Changing a Minibinder Against an OmpR/PhoB-Type Domain

The binder covers a surface of helices and loops on an OmpR/PhoB-type domain-containing protein from Lachnospiraceae, where hydrophobic and aromatic patches lie among many acidic side chains. It is an 88-residue minibinder that meets this surface with its first and third helices. The structures here are computed, and every effect on binding is a judgment drawn from a model's rating of the interface, not a measurement.

Target: MQNILEERVHFGKWDIEFKKKRMIYDGTEIVITDLQWDILEFLMSDSELSFSIKEIAYATNIEVYEAQIYVEELLKTIKEQTGSAIVQKNEERYSFVEITN

Starting binder: SKQLEKVIKHLKKVLEIAKKAIEEATPDDLEELKEILEILRQIIEILKELKESDEEHEEEIRYLYNKRFKVLKELRKKIEEIKEEQEQ

The two are predicted to dock like this:
């Protein structure tokens, strides 16, 4: 279990640094937008919880329709670049997922 | 409120983890960390009040979700600074 207050996170093939906004999968840097980064950081900070689009928009201070777009783009970008996942969608709620294989 | 209850529980866990990190702080860093933790405690108490209320509080909940995310980021940053100071 990752300590939720740690600046650097390692699990499976992931290497993530919050201060630098840097995410690496299997040695390859994954590039996402600043808004997508905020969403990811929010989900990882509350990793035991899942959130609706509305709640994500609240936390990151963006419009609900923007959150919908950026969350879906984040999921798509991660899947396309890694074949893996760091965020999962379940019944219209989103959560950080720690895949270690 | 079922979600607010989970959010409150999560914040209480964050407080426990942060208290363990306090032991290595200098007096100046400790004071800054205590200020951050007090804000987090205040957020918890307000969320408890909103959980018990029958009234709709959407704008206040929106503010608190955003505020707690900012406070959590500030807390993580401060804890990392303390760790870096100990490594020198």
């Amino acid at each position: 279990m990752q300590n939720i207050l740690e600046e650097r996170v390692h699990f499976g093939k992931w290497d993530i640094e919050f201060k630098k906004k840097r995410m690496i999968y299997d040695g390859t840097e994954i590039v996402i937008t600043d808004l997508q980064w905020d969403i990811l950081e929010f989900l990882m900070s509350d990793s035991e919880l899942s959130f609706s689009i509305k709640e994500i928009a609240y936390a990151t201070n963006i419009e609900v329709y923007e959150a919908q777009i950026y969350v879906e783009e984040l999921l798509k970008t991660i899947k396309e670049q890694t074949g893996s996942a760091i965020v999962q969608k379940n019944e219209e709620r989103y959560s950080f997922v720690e895949i270690t294989n | 409120s079922k979600q607010l209850e989970k959010v409150i529980k999560h914040l209480k866990k964050v407080l426990e983890i942060a208290k363990k990190a306090i032991e290595e702080a200098t007096p100046d860093d400790l004071e800054e960390l205590k200020e951050i933790l007090e804000i987090l405690r205040q957020i918890i108490e307000i969320l408890k009040e909103l959980k018990e209320s029958d009234e709709e509080h959407e704008e206040e909940i929106r503010y608190l979700y955003n505020k707690r995310f900012k406070v959590l980021k500030e807390l993580r940053k401060k804890i990392e600074e303390i760790k870096e100071e100990q490594e020198q």

Binder helix 1 lies along the target's Ile4, Leu5 and the loop around Asp46. Helix 3 runs from the target's Tyr58 past Phe42 and Glu41 to Glu7. All changes are in the binder, and each variant is built from and compared with the current lead, initially the starting binder.

1. K13G, R68K and F69P are predicted to diminish binding sharply. The model cannot place this variant reliably. In the lead, helix 1's Lys13 and helix 3's Arg68 form salt bridges with the target's Glu48 and Asp46, while Phe69 rests against its Glu41 and Phe42. Glycine and proline both tend to destabilize helices, so the fold may suffer along with the contacts.

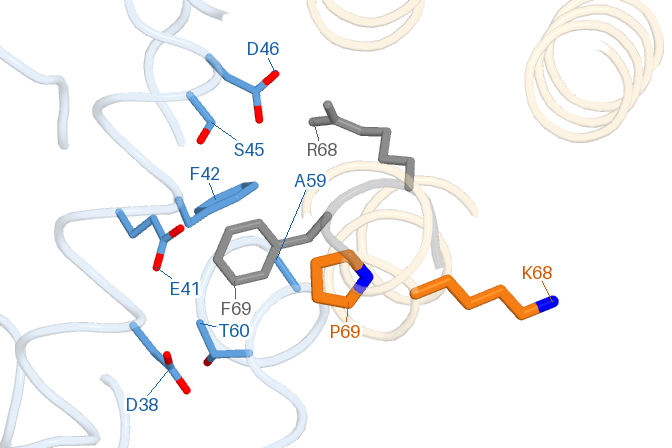
F69P and R68K overlaid on the lead near target Glu41, Phe42 and Asp46, with old side chains gray, new ones orange and target residues blue. The close-ups each come from a single predicted structure, whose polar contacts are dashed; the text goes by what most predictions agree on, which may be fewer bonds.

2. With Q3L and Y65R, the model finds binding much less likely. Binder Gln3 hydrogen-bonds to the target's Glu55, Arg93 and Ser50 backbone; leucine cannot, and loses touch. Binder Tyr65 lies against target Phe51, Tyr58 and Ala59 and hydrogen-bonds to Glu55. Arginine keeps Phe51 but pairs with Asp46, and the binder settles differently, losing its His10 hydrogen bonds. The new salt bridge seems poor compensation.

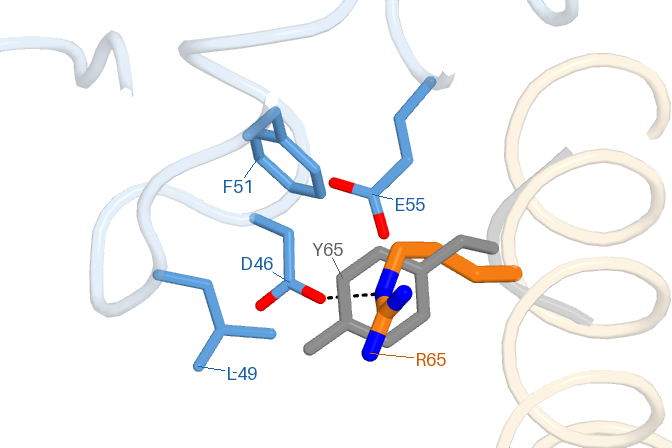
Y65R near target Asp46, Phe51 and Glu55, with the old binder overlaid on the new pose.

3. K6Y, Y65H and N66I are predicted to diminish binding. Tyrosine at binder position 6 loses lysine's faint contact with target Leu49, and His65 turns to the target's Asp46 and Leu49. Ile66 gives up asparagine's hydrogen bond to the target's Ala59 backbone and occupies much of Tyr65's former patch. That suits a hydrophobic residue, but the binder moves and its Gln3 loses contacts, which may outweigh the gain.

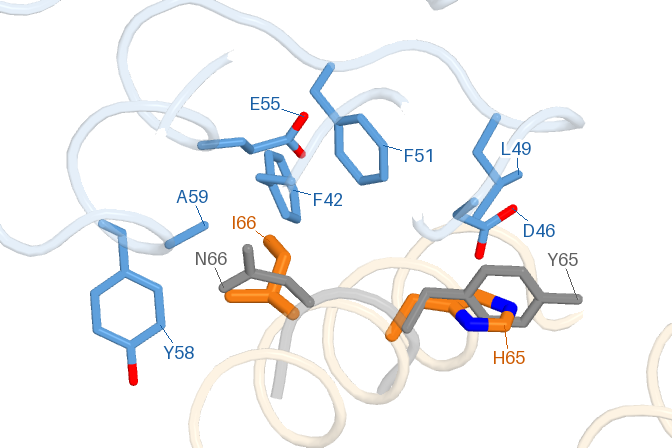
Y65H and N66I near target Asp46, Phe51 and Tyr58, with the old binder overlaid on the new pose.

4. A variant carrying Q3H, R62K and R68G is far less likely to bind, by the model. Binder His3 keeps the hydrogen bond to target Glu55 but not those to Ser50 and Arg93. Lys62, in helix 3, touches target Tyr58 as arginine did. Gly68 leaves target Asp46, and binder His10 loses its hydrogen bonds too. Thinner polar contacts and a more flexible helix could both contribute.

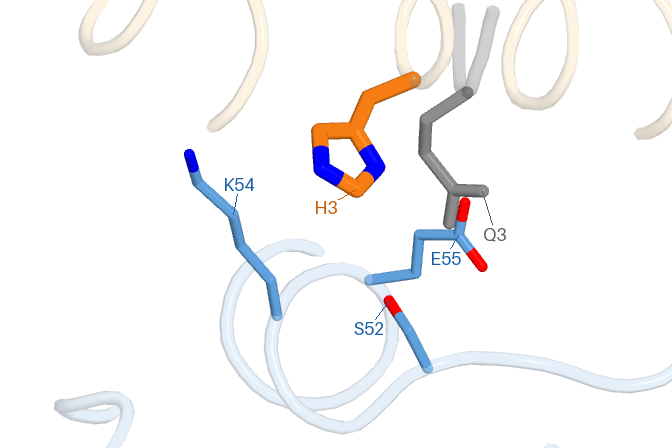
Q3H near target Lys54 and Glu55, with the old binder overlaid on the new pose.

5. E58Q, F69W and L72I bring a steep drop in predicted binding. No dependable complex emerges. Glutamine lacks the charge that pairs binder Glu58 with target Lys54, and tryptophan may be too bulky for Phe69's place beside target Phe42. Binder Leu72 only grazes the target's Ser45 and Asp46, but the branched isoleucine is less suited to a helix.

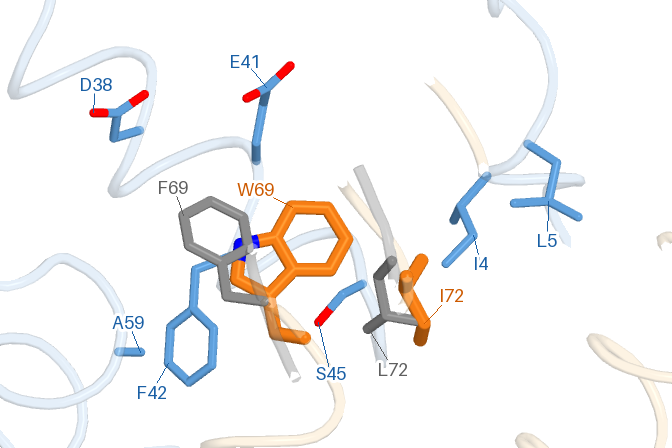
F69W and L72I near target Glu41, Phe42 and Ser45.

6. H10N, R62F and F69K are predicted to diminish binding greatly. The binder's position becomes uncertain. In the lead, its His10 hydrogen-bonds to the target's Asp46 and Ser45 backbone, which a shorter asparagine may not reach. Phe62 replaces the arginine beside target Tyr58, and Lys69 puts a charge where a ring met target Phe42. Any of these could be responsible.

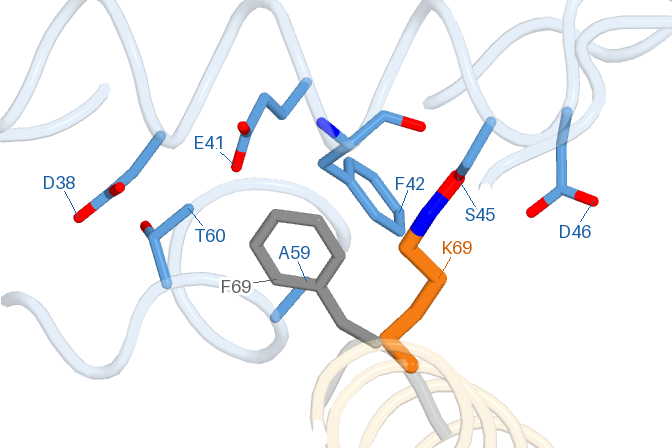
F69K near target Asp38, Glu41 and Phe42.

7. The model rates binding much less likely after I17F and R76V. It finds no convincing arrangement. Binder Ile17 sits against the target's Ile4 and Leu5, where a ring could crowd. Arg76, in helix 3, stretches along target Leu5, Glu6, Glu7 and Phe18, with a salt bridge to Glu41 and a hydrogen bond to Ser45. Valine has neither that reach nor that charge.

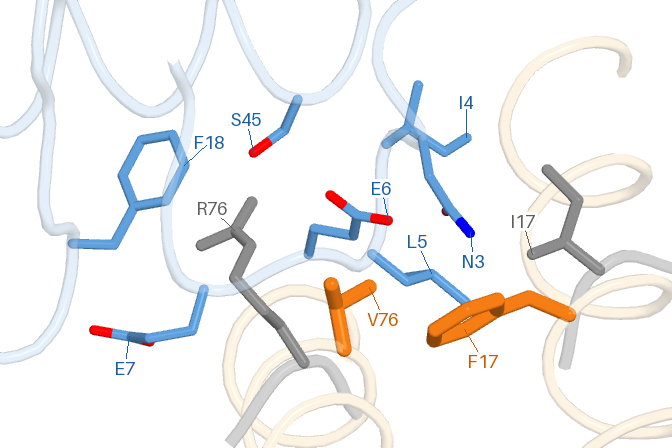
R76V and I17F overlaid on the lead near target Ile4, Leu5 and Phe18.

8. Predicted binding falls heavily with K13S and R76N. The complex is too uncertain to read new contacts from. Both changes swap a long, positive side chain for a short, neutral one, ruling out the salt bridges to target Glu48 and Glu41. Polarity alone appears insufficient at one or both sites.

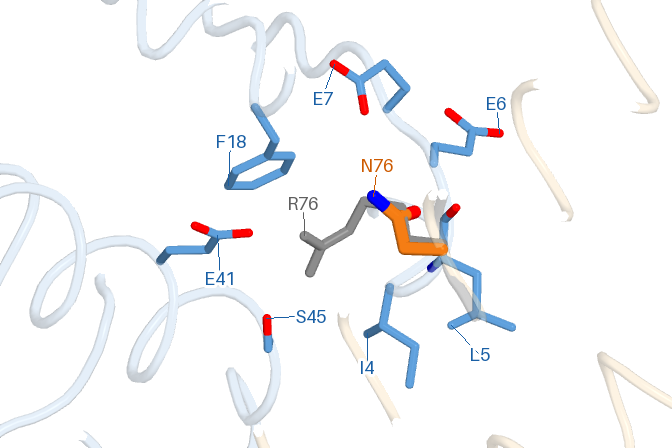
R76N overlaid on the lead near target Glu7, Glu41 and Ser45.

9. Q3I, E58L and Y65Q make binding far less likely in the model. The variant has no well-defined placement. Isoleucine cannot supply the side-chain hydrogen bonds of binder Gln3, leucine cannot pair with target Lys54, and glutamine lacks the ring that covers target Phe51 and Tyr58. These neighboring losses may add up.

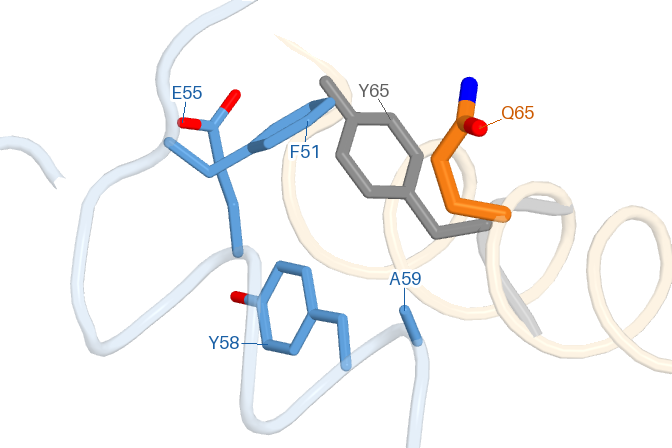
Y65Q overlaid on the lead near target Phe51, Glu55 and Tyr58.

10. K70E and E80D are predicted to diminish binding substantially. Binder position 70 has no lasting target contact before or after. The shorter Asp80 leaves target Glu7 and just brushes Lys19, which pairs with binder Glu84. Binder Ile17 loses target Ile4, and Arg76 its bond to target Ser45. These modest differences do not fully explain the drop, though added negative charge may disfavor an acidic surface.

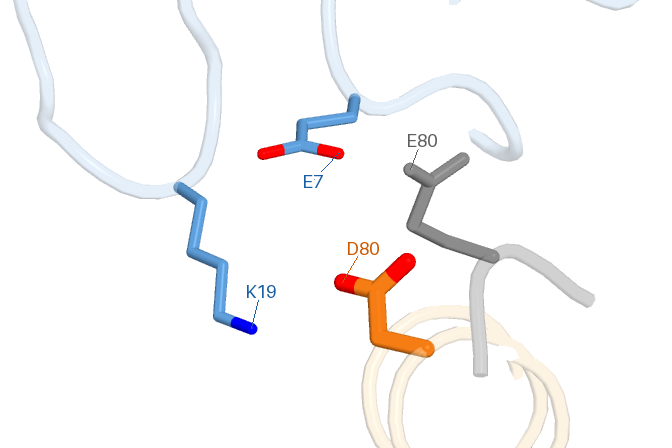
E80D near target Glu7 and Lys19.

11. R62K, N66K and K77R are predicted to boost binding. Binder Lys62 stays against target Tyr58, Lys66 trades the Ala59 backbone hydrogen bond for contact with target Asn61, and position 77 remains clear of the target. Binder Phe69 gains target Ala59, while Val14 loses target Leu5. Added positive charge or a better seat for Phe69 may help, but no single change can be credited. This variant becomes the current lead, with all three changes carried forward.

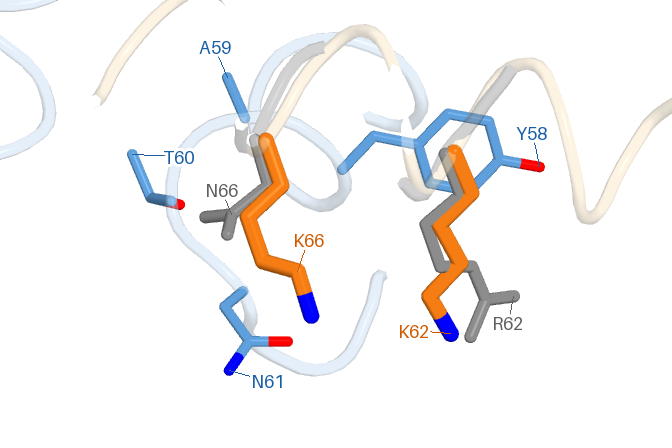
N66K and R62K near target Tyr58, Ala59 and Asn61.

12. With F69H and R76F, binding is much less likely, by the model. No reliable complex forms. Histidine offers a smaller, more polar ring to the target's Phe42 and Ala59, and phenylalanine cannot reproduce arginine's bonds to target Glu41 and Ser45.

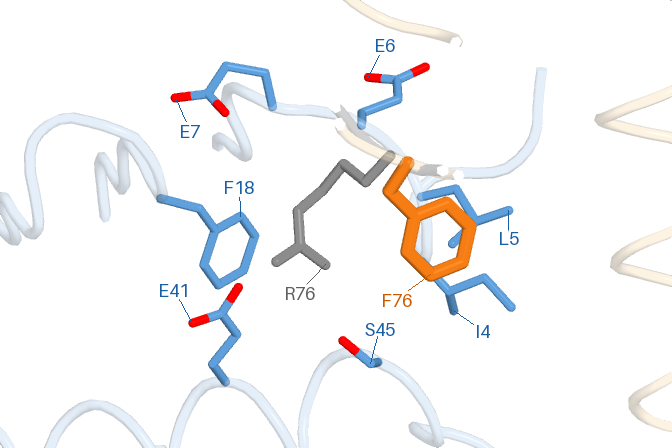
R76F overlaid on the lead near target Phe18, Glu41 and Ser45.

13. R68K, F69T and L75A are predicted to diminish binding severely. Binder Lys68 preserves the salt bridge to target Asp46, and Ala75 still touches target Leu5, though with a smaller side chain. Thr69 loses target Glu41 and only skims Phe42 and Ala59. The missing ring is the likeliest cause, although it is not tested alone.

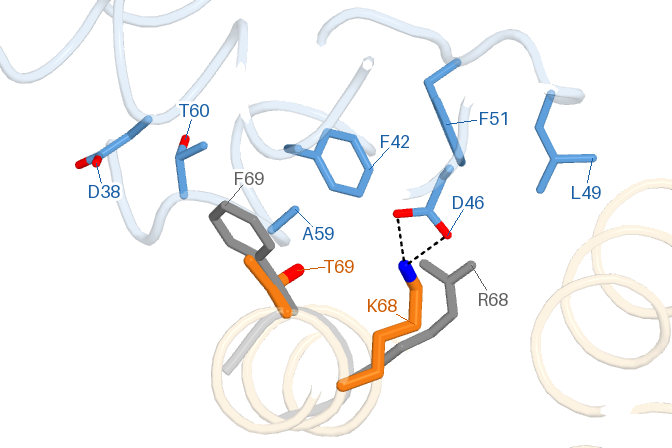
F69T and R68K near target Phe42, Asp46 and Ala59.

14. R76K and K83S lower the predicted likelihood of binding. Binder Lys76 keeps the salt bridge to target Glu41 and still lies along Leu5, Glu6 and Glu7, but misses Phe18 and Ser45. Ser83 drops lysine's salt bridge to target Glu6. New pairings of binder Lys73 and Arg77 with target Asp38 and Glu7 apparently do not compensate. Retained length and charge may explain why this loss is milder than with the earlier replacements of Arg76.

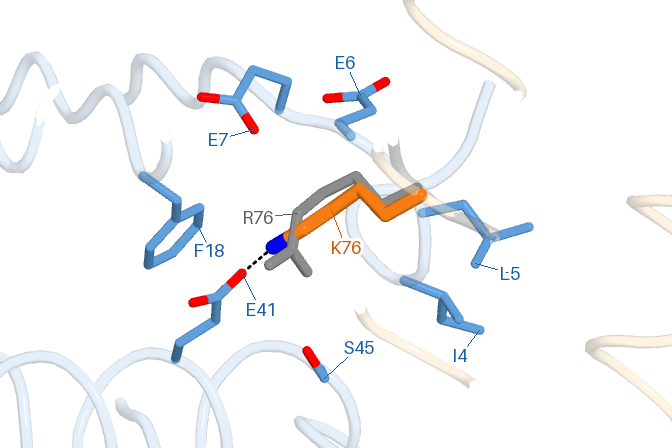
R76K near target Phe18, Glu41 and Ser45.

15. Y65K and K73Y are predicted to diminish binding strongly. The model cannot settle on a placement. Lysine removes the ring lying against target Phe51 and Tyr58, while tyrosine removes a positive charge beside target Glu41. Each may be a poor match for its surroundings.

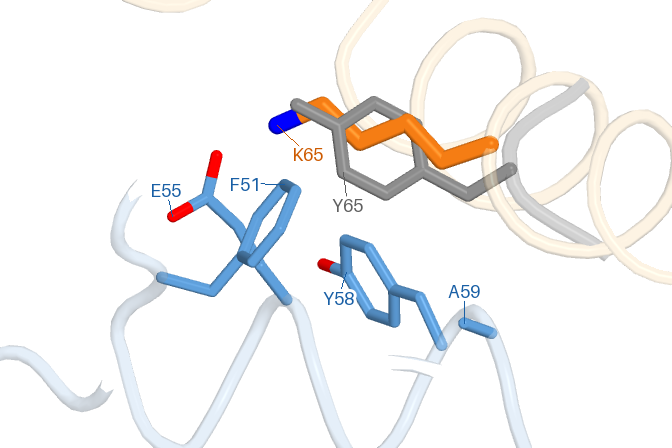
Y65K overlaid on the lead near target Phe51, Glu55 and Tyr58.

16. E32D and R68E make binding more likely, by the model. Position 32, in binder helix 2, stays away from the target. Glu68 replaces a salt bridge to target Asp46 with a nearby like charge, ordinarily unfavorable. Yet binder His10, Tyr65 and Leu72 gain contact with target Leu49, Phe42 and Ser45, respectively. Closer packing may outweigh the repulsion, though neither change is isolated. Both are kept in the new current lead.

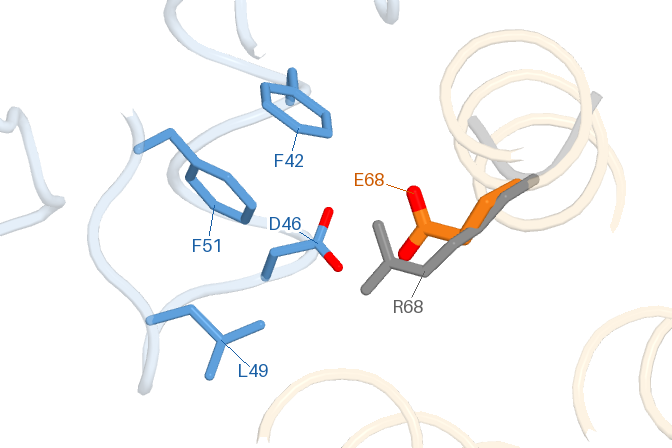
R68E near target Phe42, Asp46 and Leu49.

17. The pair R76F and I79L is predicted to diminish binding markedly. The binder cannot be positioned with confidence. In this lead, its Arg76 also hydrogen-bonds to the target's Ile4 and Glu6 backbone, which phenylalanine's ring cannot do. Leucine is a conservative swap for Ile79 beside target Leu5, so position 76 is the stronger suspect.

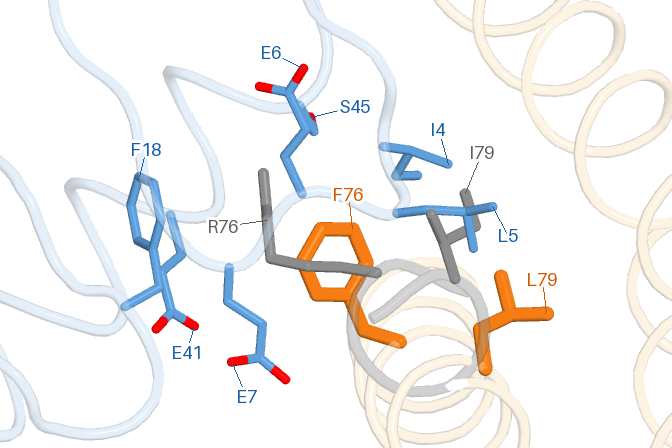
R76F and I79L near target Leu5, Glu41 and Ser45.

18. After R76L, I79V and K83R, the model finds binding far less likely. The arrangement is again unresolved. Arg83 keeps the charge that pairs with target Glu6, and Val79 shortens the side chain facing target Leu5. Leu76 gives up all of arginine's polar bonds, probably the greater cost.

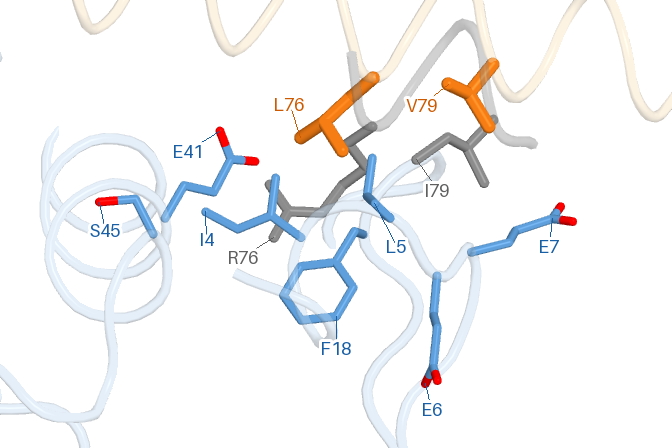
R76L and I79V near target Leu5, Phe18 and Glu41.

The best design overall is variant 16, which carries E32D, R62K, N66K, R68E and K77R. Its interface is modelled with confidence, and it is predicted to be far more likely to bind than the starting binder.

Final binder: SKQLEKVIKHLKKVLEIAKKAIEEATPDDLEDLKEILEILRQIIEILKELKESDEEHEEEIKYLYKKEFKVLKELRRKIEEIKEEQEQ

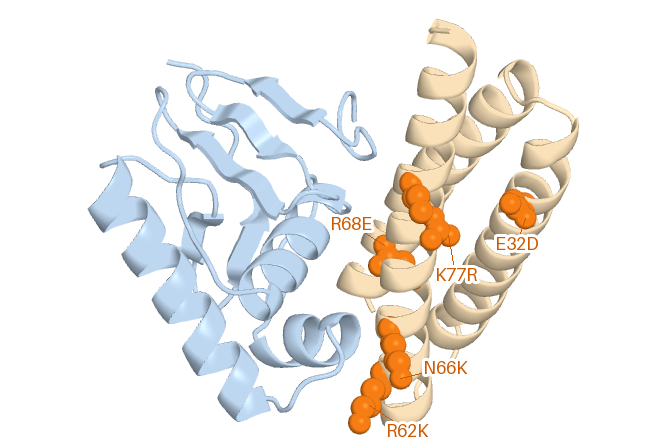
The whole final complex, with the target pale blue, the binder pale orange and side chains that differ from the start as orange spheres.

Because changes always come in groups, the lessons for individual positions are inferences. The predictions favor a binder anchored by Tyr65, Phe69 and Arg76, as every variant that replaces one fares worse. Position 65 suits a large ring that covers target Phe51 and Tyr58 and hydrogen-bonds to Glu55. Position 69 suits a medium-sized nonpolar ring against target Phe42 and Ala59. Position 76 suits arginine's length, charge and hydrogen bonding around target Glu41, Ser45 and the nearby loop backbone.

Around these, the predictions favor keeping the binder's hydrogen-bonding Gln3 and His10, and its aliphatic Ile17, Leu75 and Ile79 against target Leu5. They also favor keeping binder Lys13, Glu58, Glu80 and Lys83 opposite target Glu48, Lys54, Arg8 and Glu6. Lysine is accommodated at binder positions 62 and 66, and position 68 does not need its salt bridge. The modelled results argue against putting glycine or proline in the contact helices, shortening the anchors, or giving up their packing for a new charge pair.